# Fitting a helical minibinder to an mRNA interferase

A surface that mixes hydrocarbon, charge and exposed backbone poses a chemical problem: a binder must cover the nonpolar patches without leaving polar groups stranded. The site on this mRNA interferase, from the Terrabacteria group, presented such a mixture across loops, a short stretch of strand and a helix.

Target sequence: MRRGEIRWADLDPGRGAESNKRRPAVIVSNDGANTTAARLGRGVITVVPVTSNIDRVYPFQVLLPSATTGLAHDSKAQAEQVRSIAGERVGSLIGTVTGVQLAALDEALRLHLAL

Starting binder, 64 residues: DPEEDVRERARALRRLLRIAKGSEELKEYLRFIIRHYKRRAGEDPEFDQQVIRAAEEILREAEQ

Computed backbone of the complex, before any changes:
């Protein structure tokens, strides 16, 4: 599990009755934290959700072509929806963003978070 | 503010140019972005054209 990987993630756990909806998400937490969470089965992974709804793309969102990412459709990463999830909710690998796409996502996070 | 929005996008793309220079990866990504905005049946075509122009300028720089 590494920064820039796109994985299925359970983003919408319900209270009492969990949602089984999985969505693609880009891992954006540092690799030290990712390694610890994966090895120990504890801790959190920080992710940016991905959607195939690309009708509108805001400056804090990053286009992700299907051809280079392994996603089924051209999509976008929504940096404004960055969140922590329990590492156990991070699922199987879909693909990996390219270096340019990861740099674009870094800029989107900086913009949204005012860093 | 639509003008500041376009400037923020252009600034981000120029940072990508600094990082990746004229790499084929960057040029392909810029072409994808341009293609996306050209295909939009958008509510704000003037805004879309400003984004396209900024991305095309940066693509030209990446090709040099």
């Amino acid at each position: 599990m590494r920064r820039g990987e796109i994985r299925w993630a359970d983003l919408d756990p319900g209270r009492g009755a969990e949602s089984n909806k999985r969505r693609p998400a880009v891992i954006v937490s540092n690799d030290g934290a990712n390694t610890t969470a994966a090895r120990l089965g504890r801790g959190v992974i920080t992710v940016v959700p991905v959607t195939s709804n690309i009708d509108r793309v805001y400056p804090f969102q990053v286009l992700l072509p299907s051809a280079t990412t392994g996603l089924a459709h051209d999509s976008k990463a929504q940096a404004e929806q960055v969140r922590s999830i329990a590492g156990e909710r991070v699922g199987s690998l879909i693909g990996t963003v390219t270096g340019v796409q990861l740099a674009a996502l870094d800029e989107a996070l900086r913009l949204h978070l005012a860093l | 503010d639509p003008e500041e929005d376009v400037r923020e996008r252009a600034r981000a793309l120029r940072r990508l140019l600094r990082i990746a220079k004229g790499s084929e990866e960057l040029k392909e990504y810029l072409r994808f972005i341009i293609r996306h905005y050209k295909r939009r049946a958008g509510e704000d075509p003037e805004f879309d054209q400003q984004v396209i122009r900024a991305a095309e300028e940066i693509l030209r720089e990446a090709e040099q």

All structures and outcomes here were computed, not measured. Each step mutated the reference, the best design up to that point, and was judged against it.

## Step 1: E25R

Given E25R, the variant was expected to bind about as well as the reference. In binder helix 2, E25 had hydrogen-bonded to target T98 and the backbone of G99 and V100. Arginine only rested against T98, suggesting that those bonds were dispensable.

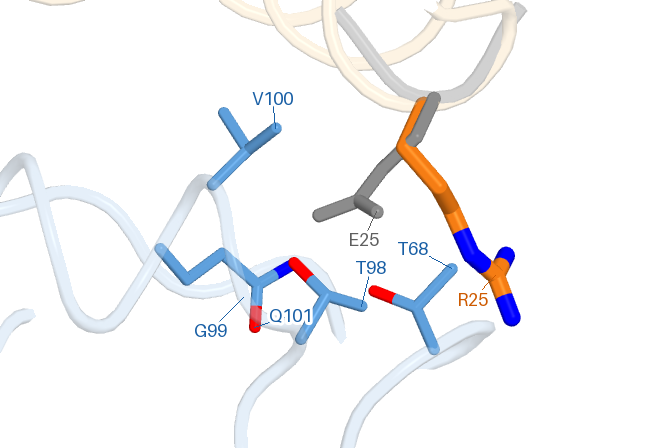
E25R beside target T98, G99 and V100, with the old side chain gray, the new one orange and target residues blue. Here and below, any dashes link polar atoms that lie close in one sampled model; the description keeps to bonds found in a majority of the models.

## Step 2: L26Y

L26Y brought a decline in predicted affinity. Both side chains touched target V100 from helix 2, so the contacts left the loss unexplained. A small aliphatic partner may simply suit leucine better.

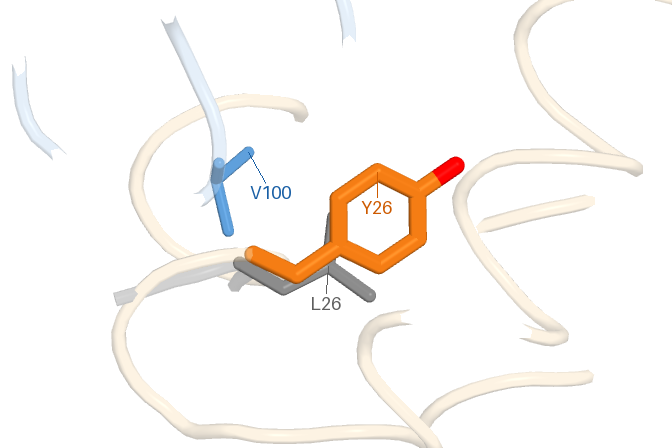
L26Y beside target V100.

## Step 3: E25Y

The computed verdict on E25Y was strongly detrimental. Tyrosine gave up glutamate's hydrogen bonds and only grazed target T98 and V100. Since arginine had lost those bonds harmlessly, the likelier problem was a rigid ring where flexible chains fitted.

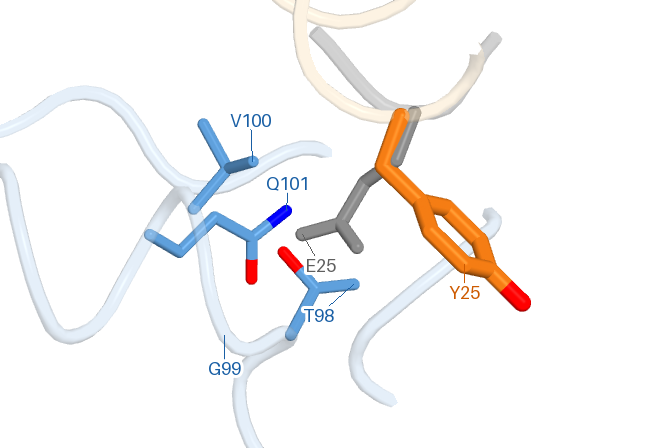
E25Y near target T98, G99, V100 and Q101.

## Step 4: Y29W

With Y29W, the binder was predicted to hold the target far more loosely. In helix 2, Y29 had nestled among target L63, P65, V100 and Q101 and hydrogen-bonded to the L63 backbone. Tryptophan kept that bond and reached V62 and A104, but lost the nonpolar contact with L63. The larger ring probably fitted less well despite its reach.

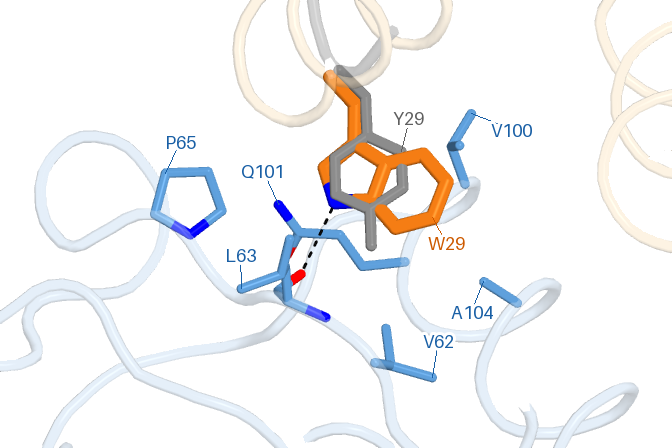
Y29W among target V62, L63, P65, V100, Q101 and A104.

## Step 5: D5Y/I19V

Set against the reference, D5Y/I19V was far inferior in modelled binding. In helix 1, tyrosine added target Y58 to aspartate's contact with P59, while valine lost isoleucine's faint touch on target A103. Binder R9 lost its hydrogen bond to the target V57 backbone, and binder Y37 gained one. Neither mutation could be blamed alone.

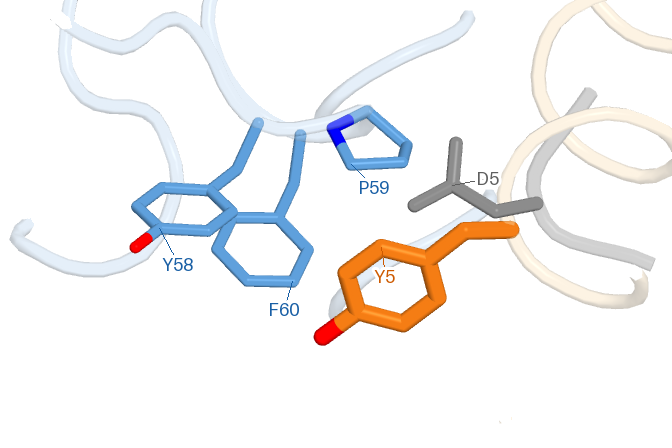
D5Y beside target Y58, P59 and F60.

## Step 6: R9F

R9F had an essentially neutral effect on predicted binding. In helix 1, R9 had hydrogen-bonded to the target V57 backbone and lain against Y58 and P59. Phenylalanine covered all three residues, apparently an even trade of polar for nonpolar contact. The starting design remained the reference.

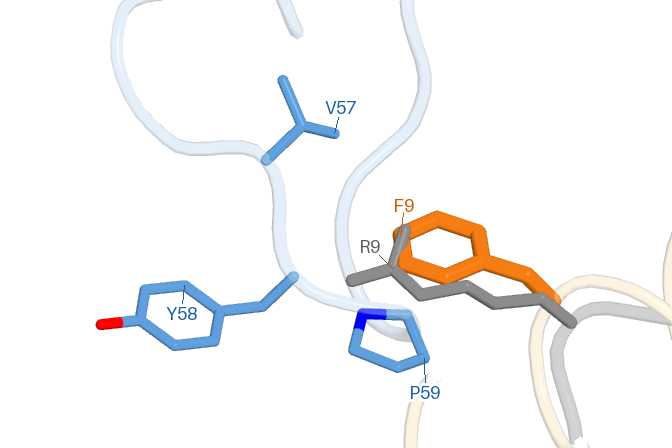
R9F against target V57, Y58 and P59.

## Step 7: R9F/H36Y

The R9F/H36Y variant was expected to surpass the reference. F9 sat as in step 6. In helix 2, Y36 preserved histidine's hydrogen bond to the target I54 backbone and its contacts with I54 and L63, and also reached V57. Because R9F alone was neutral, the gain pointed to H36Y, perhaps acting with F9 to enclose V57. Both mutations were carried forward.

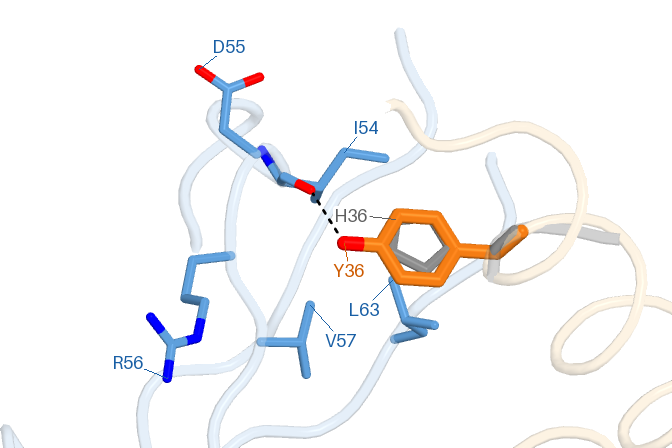
H36Y beside target I54, V57 and L63.

## Step 8: D5Y/F9R

Predicted affinity fell steeply with D5Y/F9R. Y5 touched target P59, as aspartate had, but the restored arginine only brushed P59 and Q61, abandoning phenylalanine's hold on V57 and Y58. That loss was a plausible cause, although D5Y had also appeared in the decline of step 5.

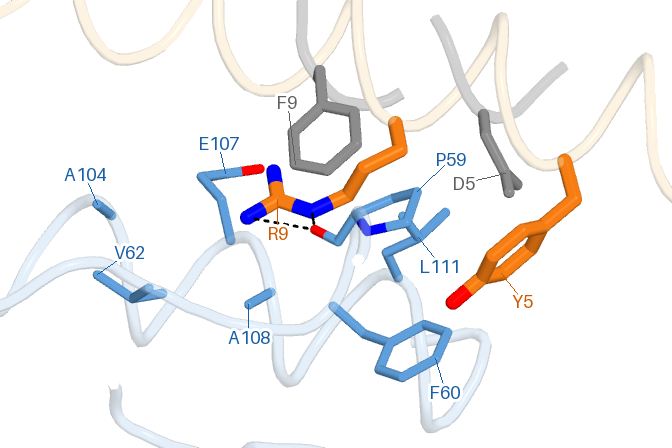
F9R and D5Y near target P59, F60 and L111, with the old binder laid onto the new pose.

## Step 9: D5E/Y29M

D5E/Y29M was judged highly detrimental to modelled binding. E5 formed a salt bridge with target R56 and reached Y58. M29, however, lost target L63 and P65 and, lacking a hydroxyl, the backbone hydrogen bond. Binder F9 also left target V57 and Y58. Removing tyrosine seemed the likelier cause, but the mutations were not separated.

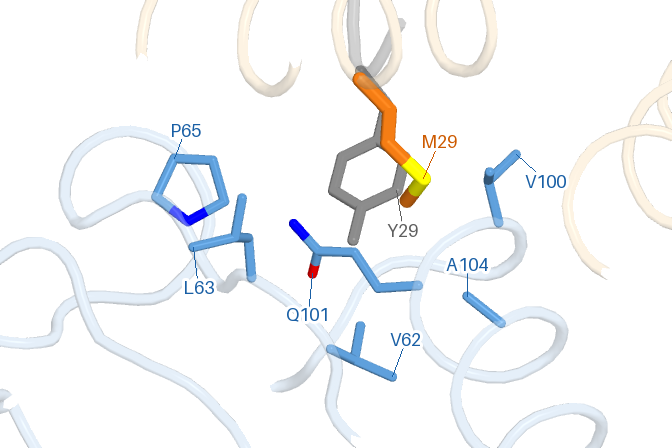
Y29M among target L63, P65, V100, Q101 and A104.

## Step 10: Y36R

Y36R was predicted to loosen binding greatly. Arginine still touched target I54 and L63, but lost V57 and the hydrogen bond to the I54 backbone, while binder F9 withdrew from target V57 and Y58. This hydrophobic patch appeared to prefer a hydrogen-bonding ring to a charged chain.

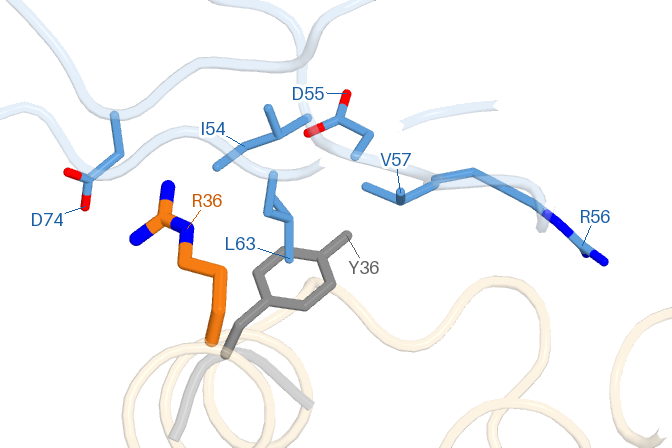
Y36R near target I54, V57 and L63.

## Step 11: F9W

In computed binding, F9W was much inferior to the reference. Tryptophan kept only target P59, losing V57 and Y58, and binder E8 also lost P59. The indole was probably too broad to sit as phenylalanine had.

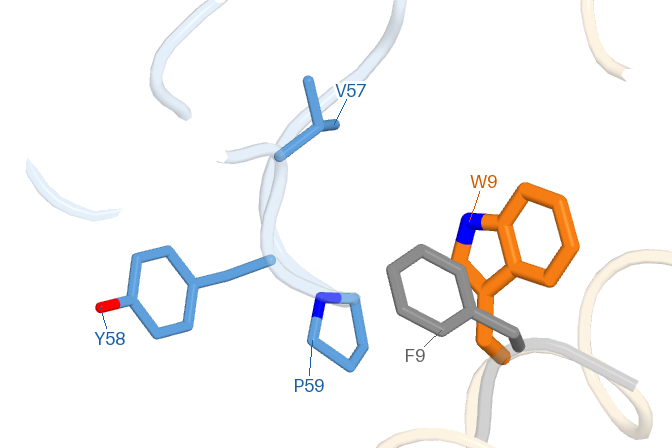
F9W near target V57, Y58 and P59.

## Step 12: F9Y

The predicted effect of F9Y was unfavorable, though milder than that of F9W. Tyrosine likewise retained only target P59. Its added hydroxyl apparently kept the ring from settling against V57 and Y58, so aromatic character alone was insufficient.

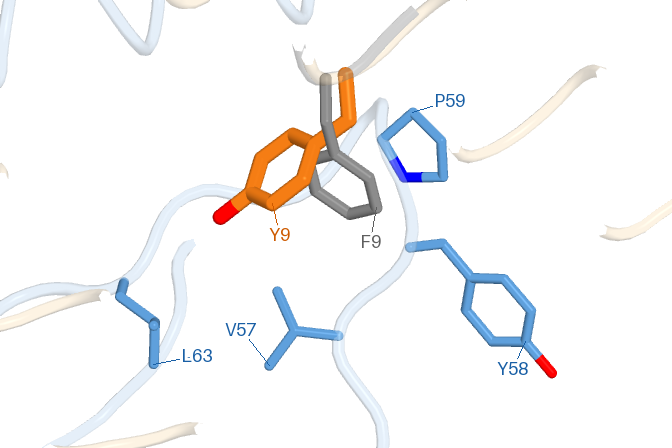
F9Y near target V57, Y58, P59 and L63.

## Step 13: F32M

Given F32M, binding was expected to fall far short of the reference. From helix 2, F32 had spanned target L63, P65 and D74; methionine reached only P65. Binder Y29 also lost its contact and hydrogen bond with L63, suggesting that the ring at 32 helped seat its neighbor.

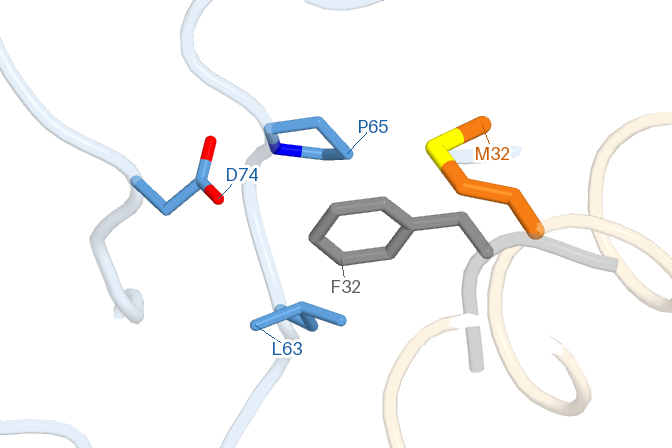
F32M beside target L63, P65 and D74.

## Step 14: A12I

A12I improved predicted affinity. In helix 1, alanine had scarcely reached target E107, whereas isoleucine lay against it, and binder R11 gained a salt bridge to the same glutamate. The larger side chain probably filled a gap beside the hydrocarbon portion of E107. This variant became the reference.

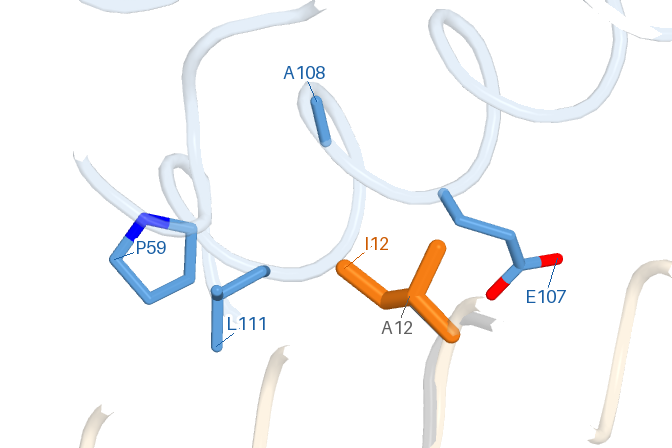
A12I near target P59, E107, A108 and L111.

## Step 15: I12V

The computed verdict on I12V was detrimental. Valine still touched target E107 but, one carbon smaller, presumably filled the space less completely. Binder R15 also came close to target R110, a potentially repulsive pairing.

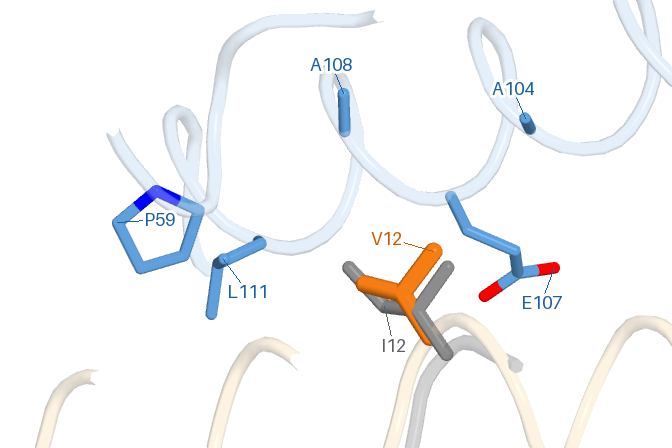
I12V near target P59, A104, E107, A108 and L111.

## Step 16: F32Y

With F32Y, the binder was predicted to hold the target much as the reference did. Tyrosine kept the contacts with target L63, P65 and D74 and added a hydrogen bond to D74, while binder R11 lost its salt bridge to E107. These changes may have cancelled, or the exposed hydrogen bond may have offered little over water. F32 was retained.

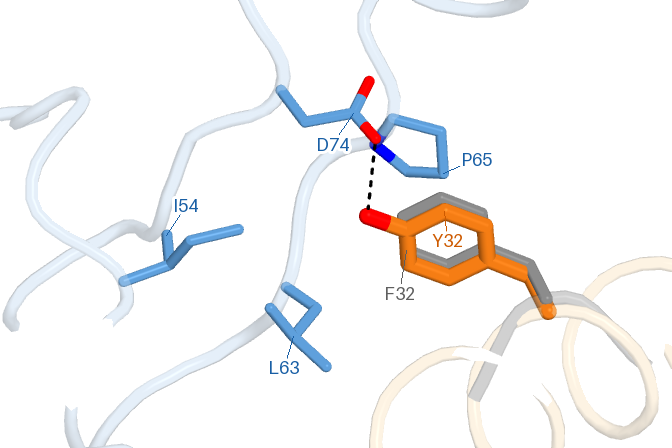
F32Y beside target L63, P65 and D74.

## Step 17: F9H/L16W

F9H/L16W was far inferior to the reference in modelled binding. The more polar histidine kept target P59 but lost V57 and Y58. In helix 1, W16 touched target A103 and A104, as leucine had, and binder R11 lost its salt bridge. The damage at position 9 echoed earlier steps, but tryptophan's bulk could also have contributed.

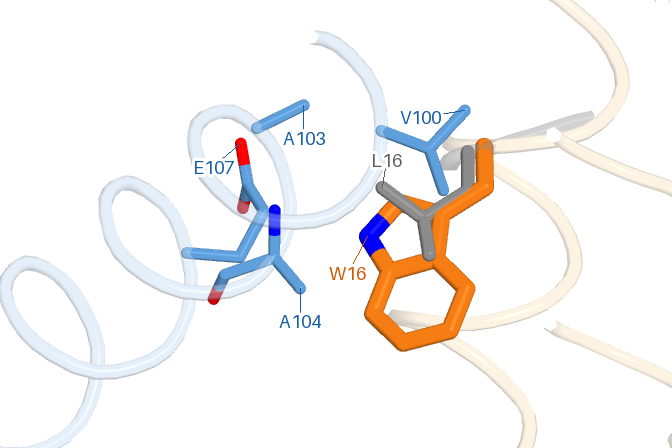
L16W beside target V100, A103, A104 and E107.

## Step 18: R15E/E25R

R15E/E25R was unfavorable for predicted binding, and the binder shifted on the target. In helix 1, E15 lost arginine's salt bridge to target E107 and touched L111 instead. R25 left target T98 and V100, touched A103 and hydrogen-bonded to the G99 backbone. Since E25R had been neutral in an earlier background, placing an acid near E107 was the likelier cause, though R15E was never tested alone.

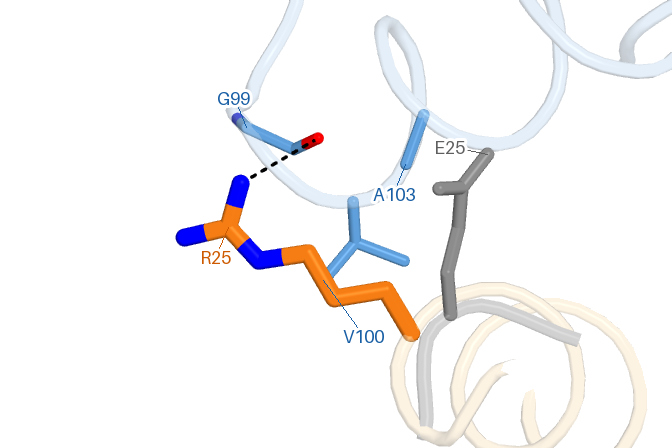
E25R near target G99, V100 and A103, with the old binder laid onto the new pose.

## What the predictions favor at this site

The best design was the R9F/A12I/H36Y variant from step 14. It had a confidently modelled interface and was predicted to bind far better than the starting design.

Final sequence: DPEEDVREFARILRRLLRIAKGSEELKEYLRFIIRYYKRRAGEDPEFDQQVIRAAEEILREAEQ

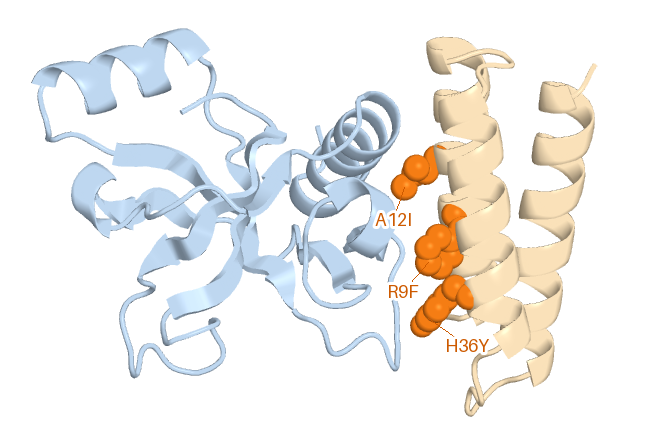
The final complex, with the target pale blue, the binder pale orange and the side chains that differ from the start as orange spheres.

The predictions favored closely fitted rings along the target stretch from I54 to P65. Binder Y29 and Y36 combined nonpolar contact with hydrogen bonds to the backbone of target L63 and I54, respectively. Alongside Y36, phenylalanine was preferred at binder position 9, covering target V57, Y58 and P59. Position 32 accepted phenylalanine or tyrosine.

Against the target helix, the predictions favored aliphatic side chains: isoleucine over alanine or valine at binder position 12, and leucine over tyrosine at 26. Binder L16 covered target A103 and A104, while R11 and R15 supplied positive charge opposite E107. Position 25 tolerated a flexible charged residue of either sign.

The choices to avoid were tryptophan at 9 or 29, tyrosine at 9, 25 or 26, methionine at 32, arginine at 36 and, less certainly, an acid at 15. Extra reach or an extra hydrogen bond did not by itself improve predicted binding, and the favored side chains were those that appeared to fill the available space without unseating their neighbors.